# An antibody Fv against a RelE/ParE family toxin

The target is a RelE/ParE family toxin from a type II toxin-antitoxin system of Bacillales: MTKEEDNRRFSVHYTEEFSRCLDQIQAFFSEQGEEVIEWWFSKEDDMIDEIDRLLSSFPYAGEKVEQGDFKGLRCLTYGKSRHRMLNYLIFYAVYENDGAIDVINILPARSKRKRR

The starting Fv is: VH: EVQLVESGGGLVQPGGSLRLSCAASGFTFSKAWMNWVRQAPGKGLEWVGEINKAFGLTTTHYAESVKGRFTISRDDSKNSLYLQMNSLKTEDTAVYYCARKISRASIFRGRPPEYDPWGQGTTVTVSS VL: DIVMTQTPLSLSVTPGQPASISCKSSQSLLLSYGGNRLNWVLQKPGQSPQRLIYEASKRFSGVPDRFSGSGSGTDFTLKISRVEAEDVGVYYCMQELNLLTFGQGTKLEIK

A model of the two together, with the target as the first chain:
């Protein structure tokens, strides 16, 4: 990856819906044991911080969602695991005039019905 | 233990150059959002710039007073942050600190942030 | 840029008395979920800055409970319920919502 130039900074906001989605993922992993949930807490922290770092400088890094329930939002894929069920789709909106972003939803990447 | 140690300060003439270093330990430096902050003698704290890395992309932002003259870089293999200062002016005389931005994730999810100290600073004097 | 304005710029306080420092930002620092991105920092004489308060009102580990932060959005306050000699120094509010900017500082002295 190449070094990028100084860009306009956006404020990144996390919605209540995004938090509810994270709680559902957490509940799923909690059912699988303490080692799994501890792993998830670490992955969750890494993911949120990386999204925050990326979108604050590159609000349009995600692709436009053209169909489905999230039409009009942008979507990022998080994860580099060869275990695809550990990758996530992150849906967000950009408010250019306000210099702001709302991170709205998260789904597992293998959920094709909700990918868009 | 989180530690940040600045070095490379010294006396330099106007128009000269200097490179500052910040050695980091006790945290995953490659995931850190890092800042340079300075303090002129008898004055308040002034942000100099930041360096960030996410999804393989590196970004920097600079205060208007240093833009075009200063360059922030990082070497994740050495856990080191750098500030290259060119075309130095007397008003650049200050103690320079490196500092990490507090993680949003822990706060957002209701977990206390890590202890997050400032470094001790390194002094730059720009004088004829 | 988010401008941070502190008042007063200087305080002289008798030991054991309270102190209060105000900070106002040019833009709201409140996130819809996750609180205010406002910190308080203390620089004691001859020392580097140290963090006191994050998220406007939460103390970092090791910070005495006589320090308290309050406020939301654009208006914030740091209070010291009973000033001690070790509290001497310059207090800065600092926003972390967009870039990093500081208030002018409030110098606290013992009279």
């Amino acid at each position: 990856m190449t070094k990028e130039e100084d860009n306009r900074r956006f404020s990144v906001h996390y919605t209540e819906e995004f938090s509810r989605c994270l709680d559902q993922i957490q509940a799923f992993f909690s059912e699988q044991g303490e080692e799994v949930i501890e792993w998830w807490f670490s992955k969750e922290d890494d993911m949120i911080d990386e999204i925050d770092r990326l979108l604050s400088s590159f609000p349009y890094a995600g692709e436009k969602v053209e169909q489905g329930d999230f039409k009009g939002l942008r979507c990022l894929t998080y994860g580099k695991s060869r275990h695809r069920m550990l990758n996530y789709l992150i849906f967000y909106a950009v408010y250019e005039n306000d210099g702001a972003i709302d991170v709205i939803n998260i789904l597992p990447a293998r959920s094709k019905r909700k990918r868009r | 233990e989180v530690q940040l140690v600045e070095s490379g300060g010294g006396l330099v003439q106007p128009g000269g150059s200097l490179r500052l270093s910040c050695a980091a330990s006790g945290f995953t430096f490659s995931k850190a959002w890092m800042n340079w902050v300075r303090q002129a003698p008898g004055k308040g704290l002034e942000w100099v710039g930041e360096i960030n890395k996410a999804f393989g992309l590196t970004t920097t932002h600079y205060a208007e007073s240093v833009k075009g003259r200063f360059t922030i870089s990082r070497d994740d293999s050495k856990n080191s942050l750098y500030l290259q200062m060119n075309s130095l002016k007397t008003e650049d005389t200050a103690v320079y600190y490196c500092a990490r931005k507090i993680s949003r994730a822990s706060i957002f999810r209701g977990r206390p942030p890590e202890y997050d100290p400032w470094g001790q600073g390194t002094t730059v004097t720009v004088s004829s | 840029d988010i401008v941070m304005t502190q008042t007063p710029l200087s305080l002289s306080v008798t030991p054991g008395q309270p102190a209060s420092i105000s900070c106002k930002s040019s833009q709201s620092l409140l996130l819809s979920y996750g609180g205010n991105r406002l910190n308080w920092v203390l620089q004691k004489p001859g020392q580097s800055p140290q963090r006191l308060i994050y998220e406007a009102s939460k103390r970092f580990s090791g910070v005495p409970d006589r320090f308290s932060g309050s406020g939301s959005g654009t208006d914030f306050t740091l209070k010291i319920s009973r000033v001690e000699a070790e509290d001497v120094g310059v207090y800065y509010c600092m926003q972390e919502l967009n870039l990093l900017t500081f208030g002018q500082g409030t110098k606290l002295e013992i009279k």

The site spans a largely acidic target helix, Phe41 to Ser57, and a second helix, Glu16 to Gln26. Target Tyr14, Phe18, Leu22 and Ile48 make a hydrophobic patch beneath CDR-H3, while CDR-H2 covers target Arg53, Leu54 and Phe58. VL follows the target strand from Ser11 to Tyr14, and both antibody chains meet target Arg9 in the preceding loop.

Numbering runs sequentially along each chain rather than following an antibody scheme. All structures and outcomes here are computed predictions, not measurements. Each mutant is built on and compared with the parent, the best design so far.

## CDR-H2 and the charged flanks

We begin with VH Asn52 to Leu. The asparagine lies against target Arg53 and hydrogen-bonds to its backbone. The replacement is predicted to be neutral, and the parent stays. Leucine keeps the packing without the hydrogen bond, which suggests that this bond contributes little.

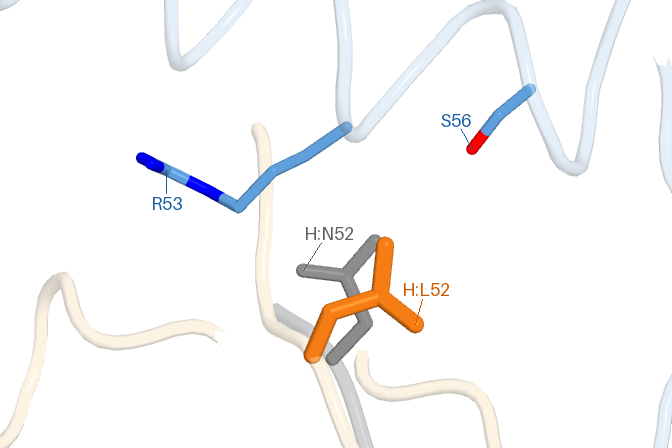
VH Asn52 to Leu beside target Arg53 and Ser56, with the old side chain gray, the new one orange and target residues blue. Throughout, dashed lines are the polar contacts of just the one model drawn; the text counts only contacts that most of the models share.

The next mutant combines VH Arg111 to Leu with VL Leu99 to Tyr. The arginine forms salt bridges with target Glu44 and Asp45, and the leucine rests on target Arg9. The pair ranks far worse and is dropped. The Fv can no longer be placed reliably, so there are no new contacts to read. Lost charge pairing and crowding near Arg9 are both plausible causes, but this mutant cannot separate them.

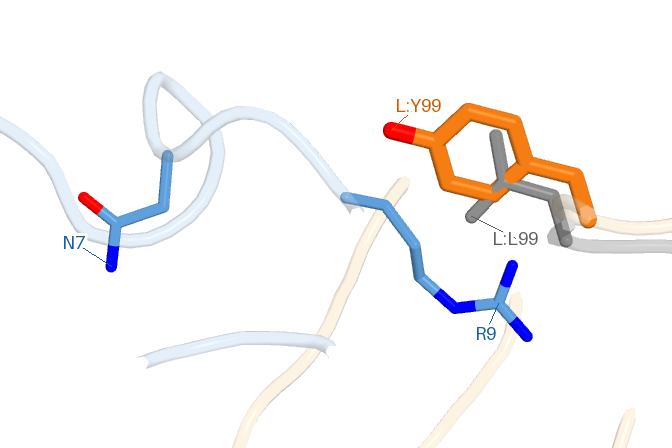
VL Leu99 to Tyr, with target Asn7 and Arg9.

VH Ala54 to His changes a CDR-H2 residue that sits against target Arg53 and Leu54. It is expected to reduce affinity sharply, and alanine stays. No dependable binding geometry emerges, perhaps because an imidazole ring cannot fit where a methyl group meets the helix.

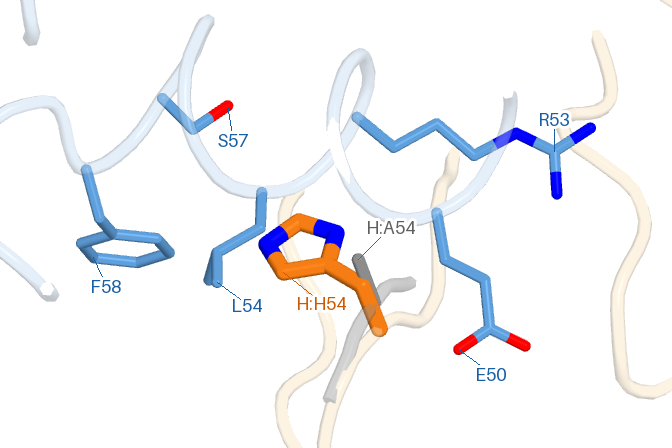
VH Ala54 to His among target Glu50, Arg53, Leu54, Ser57 and Phe58.

VH Ala54 to Lys puts a flexible, charged chain at the same contact with target Arg53 and Leu54. It is predicted to be strongly deleterious and is also discarded. Again the complex is too uncertain to interpret. Since a ring and a flexible chain fare alike, lack of room is the simplest inference.

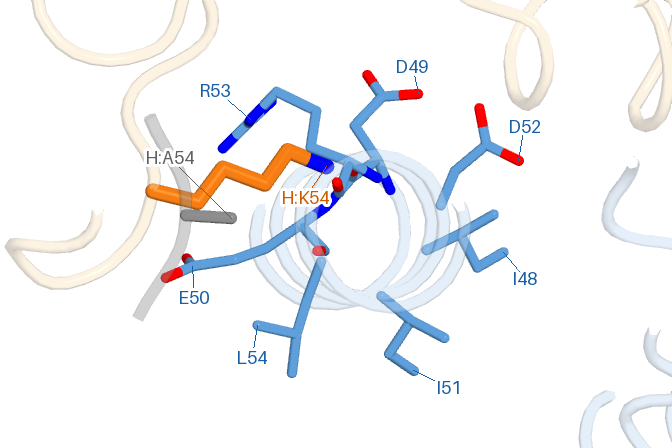
VH Ala54 to Lys, overlaid on the parent's pose, with target residues Ile48 through Leu54.

## The hydrophobic patch and the VL loops

VH Phe108 to Leu comes together with VL Leu31 to Thr. The phenylalanine covers target Tyr14, Phe18, Ser19, Leu22 and Ile48, while the VL leucine touches target His13. This mutant ranks better and becomes the parent. VH Leu108 has a smaller footprint, on Tyr14 and Ile48, and VL Thr31 only grazes His13. Nearby, VL Tyr33 gains a main-chain hydrogen bond with the backbone of target Tyr14. Smaller side chains may let the loops settle against the strand, although neither replacement can be credited alone.

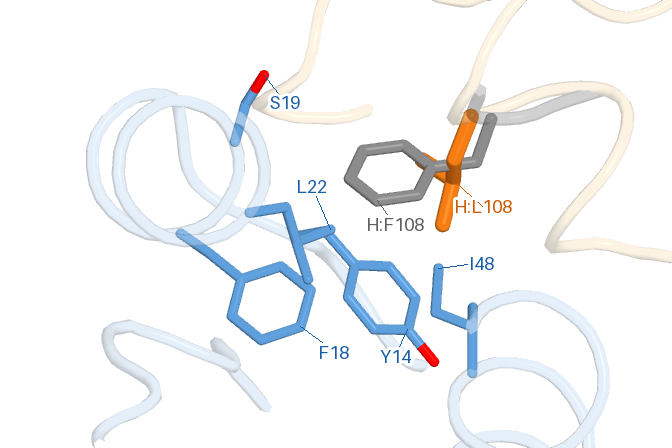
VH Phe108 to Leu, with target Tyr14, Phe18, Ser19, Leu22 and Ile48.

VL Leu100 to Pro alters a CDR-L3 residue with no persistent target contact. The replacement is predicted to be beneficial and is carried forward. Proline itself only brushes target Arg9, but VL Asn98 and the backbone of VL Leu97 now hydrogen-bond to target Ser11, and VL Thr31 closes onto target His13. The effect is probably indirect, with proline restricting the loop to a shape that presents its neighbours well.

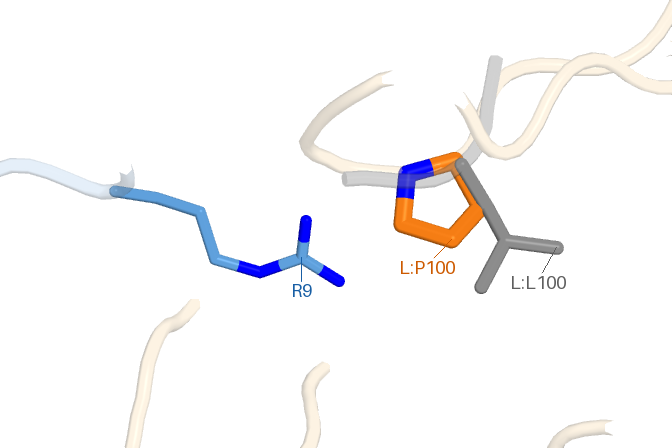
VL Leu100 to Pro near target Arg9.

## Along the acidic helix

In CDR-H2, VH Leu57 to Lys is paired with VH Thr58 to Ile. The leucine leans on target Phe58, just past the helix, and the threonine has no lasting contact. The ranking is essentially unchanged, so neither is kept. Lysine still meets Phe58, presumably through its methylene groups, and isoleucine stays clear of the target. Preserving that local packing may be enough, despite some shifts elsewhere.

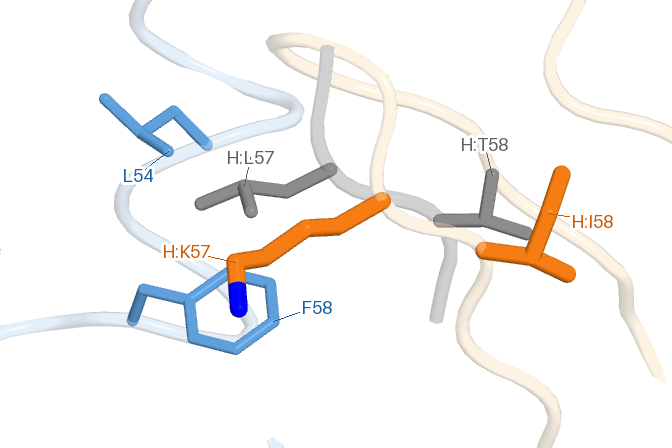
VH Leu57 to Lys and VH Thr58 to Ile, with target Leu54 and Phe58.

VH Ser103 to Glu replaces a CDR-H3 residue that hydrogen-bonds to target Asp49. This is expected to reduce affinity, and serine is retained. The glutamate puts its carboxylate close to that of Asp49, so a favourable polar contact has probably become a repulsion.

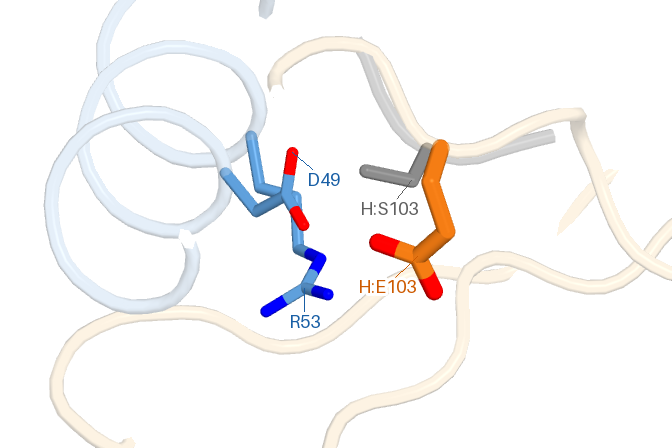
VH Ser103 to Glu beside target Asp49 and Arg53.

VH Leu57 to Lys returns, now with VH Phe55 to Tyr. The leucine contacts target Phe58; the phenylalanine lies over target Glu50, Leu54 and Tyr78, with its backbone hydrogen-bonded to Glu50. The combination is predicted to be neutral and is not adopted. Lysine again keeps Phe58, while tyrosine holds on to Leu54 and trades the other contacts for target Ala61. This edge of the interface seems to accept more than one arrangement.

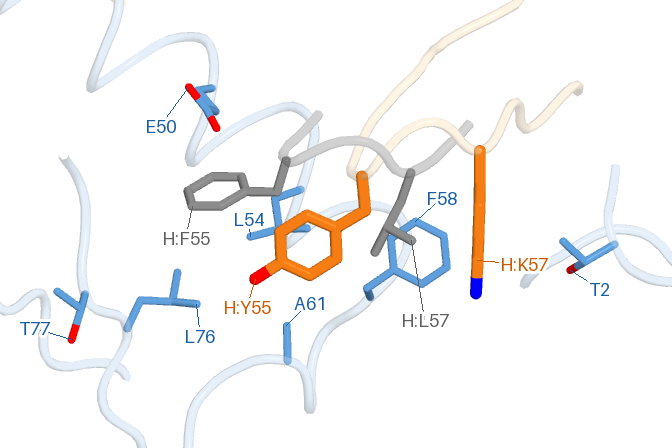
VH Phe55 to Tyr and VH Leu57 to Lys, with target residues including Glu50, Leu54, Phe58 and Ala61.

Next come VH Lys31 to Asp and VL Pro100 to Tyr. The lysine forms a salt bridge with target Asp46 and a backbone hydrogen bond to target Arg53, while the proline skims target Arg9. The mutant ranks far worse, leaving the parent in place. Aspartate keeps the backbone bond but faces Asp46 with a like charge. Tyrosine finds no stable partner, and VL Ser32, Leu97 and Asn98 lose hydrogen bonds to the target. Repulsion and a less ordered CDR-L3 could both contribute.

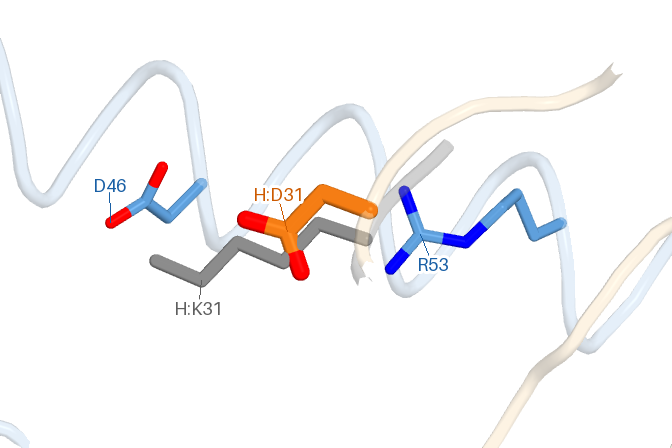
VH Lys31 to Asp, with target Asp46 and Arg53.

VH Ala105 to Gly is combined with VL Leu99 to Pro. The alanine nestles against target Asp45 and Ile48, its backbone bonded to target Asp49, and the leucine contacts target Arg9. Predicted affinity hardly moves, and the parent stands. Glycine loses the packing but keeps the backbone bond, and neighbouring VH Ser106 gains hydrogen bonds to Asp45. Proline still touches Arg9, but VL Asn98 lets go of that residue and VL Leu97 loses its bond to target Ser11. Gains in VH may be offset by losses in VL.

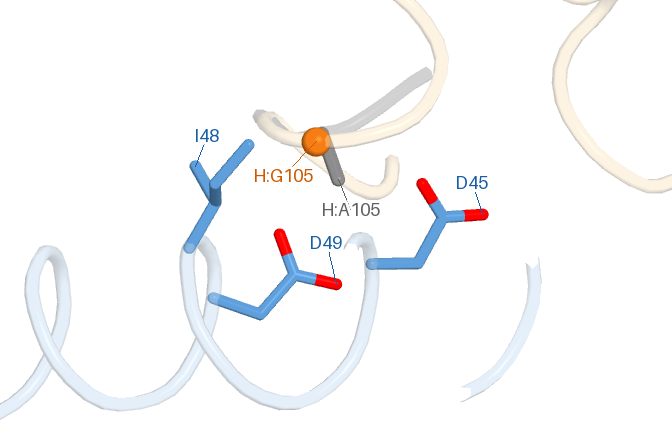
VH Ala105 to Gly against target Asp45, Ile48 and Asp49.

Another mutant joins VH Ala105 to Gly with VH Asn52 to Ser. The alanine has the contacts just described, and in this parent the asparagine simply rests on target Arg53. The pair is expected to enhance affinity, and both replacements enter the parent. Serine maintains the Arg53 contact, glycine keeps its bond to target Asp49, and VH Ser106 engages target Asp45 through backbone and side chain. Seeing this in both glycine mutants suggests that removing the methyl lets the loop approach the helix, though the serine at VH 52 may share in the improvement.

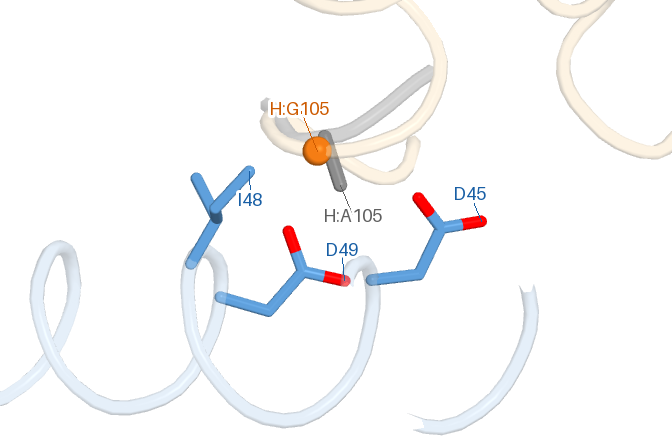
VH Ala105 to Gly in the mutant carrying VH Ser52, with target Asp45, Ile48 and Asp49.

VH Gly105 to Arg then adds a long basic side chain where only the backbone engages target Asp49. It is predicted to be strongly deleterious, so glycine remains. Arginine does form a salt bridge with target Asp45, but VH Ser106 loses its bonds to that residue, and the VH Arg104 backbone releases Asp49. The bulk probably disturbs the close fit of the loop, costing more than the charge pair returns.

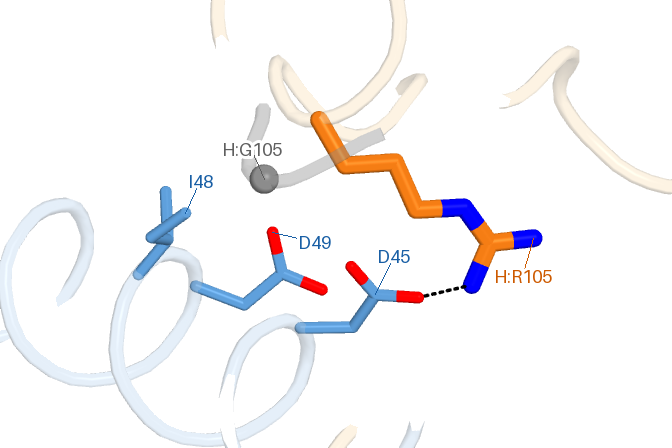
VH Gly105 to Arg, with target Asp45, Ile48 and Asp49.

## Around target Arg9, Arg53 and Tyr14

VL Leu99 to Tyr now appears alone, at the leucine's contact with target Arg9. It ranks worse and is set aside. Tyrosine still reaches Arg9, but hydrogen bonds disappear from VH His61 to the target Asn7 backbone and from VH Thr59 to target Ser57. The ring may nudge the adjacent VH surface out of position. It could therefore explain part of the larger drop seen alongside VH Arg111 to Leu, although the parents differ.

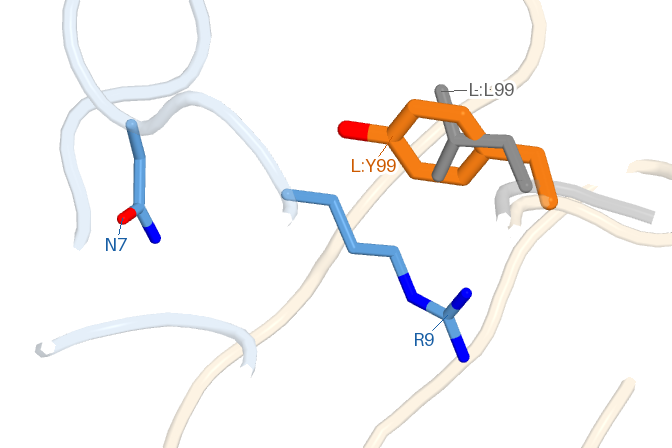
VL Leu99 to Tyr as a single replacement, beside target Asn7 and Arg9.

VH Ser52 to Glu is tested with VH Leu108 to Met. The serine touches target Arg53, and the leucine by now contacts target Tyr14, Phe18 and Ile48. The pair is predicted to be deleterious and is not kept. Methionine has the same partners, and glutamate adds a salt bridge to Arg53. However, VH Lys31 loses its backbone bond to Arg53, and VH Trp33 leaves target Arg9. Disturbance of CDR-H1 is possible, but the contacts give no clear explanation.

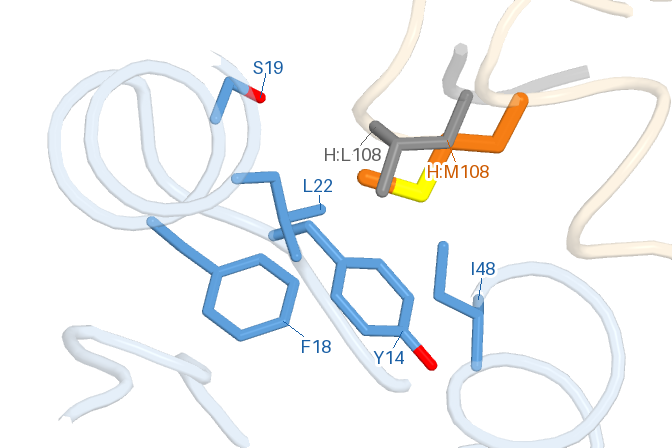
VH Leu108 to Met, with target Tyr14, Phe18, Ser19, Leu22 and Ile48.

## The whole interface

The best design overall is: VH: EVQLVESGGGLVQPGGSLRLSCAASGFTFSKAWMNWVRQAPGKGLEWVGEISKAFGLTTTHYAESVKGRFTISRDDSKNSLYLQMNSLKTEDTAVYYCARKISRGSILRGRPPEYDPWGQGTTVTVSS VL: DIVMTQTPLSLSVTPGQPASISCKSSQSLLTSYGGNRLNWVLQKPGQSPQRLIYEASKRFSGVPDRFSGSGSGTDFTLKISRVEAEDVGVYYCMQELNLPTFGQGTKLEIK

It carries VH Asn52 to Ser, Ala105 to Gly and Phe108 to Leu, together with VL Leu31 to Thr and Leu100 to Pro. It ranks far better than the starting Fv, and its interface is predicted with confidence.

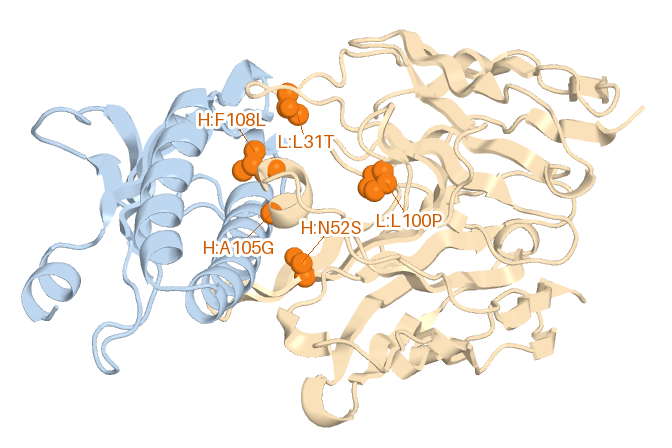
The final complex, with the target pale blue, the Fv pale orange and side chains that differ from the start as orange spheres.

The predictions favour basic residues and hydrogen-bond donors facing the target's acids: VH Lys31 at Asp46, VH Ser103 at Asp49, and VH Arg111 at Glu44 and Asp45. VH Arg104 and Arg109, never varied, extend this pattern to target Asp52, Asp23 and Glu44. Where the loops run close to the helix, small residues are favoured, with alanine at VH 54 and glycine or alanine at VH 105.

For packing, the models favour an aromatic residue at VH 55 over target Leu54, while leucine suffices at VH 108 and suits VL 99. Proline at VL 100 helps despite scarcely meeting the target. The predictions argue against acids at VH 103 and probably VH 31, and against bulk at VH 54, VH 105 and VL 99. At this site, a new salt bridge is not predicted to pay when it comes at the cost of the surrounding backbone hydrogen bonds.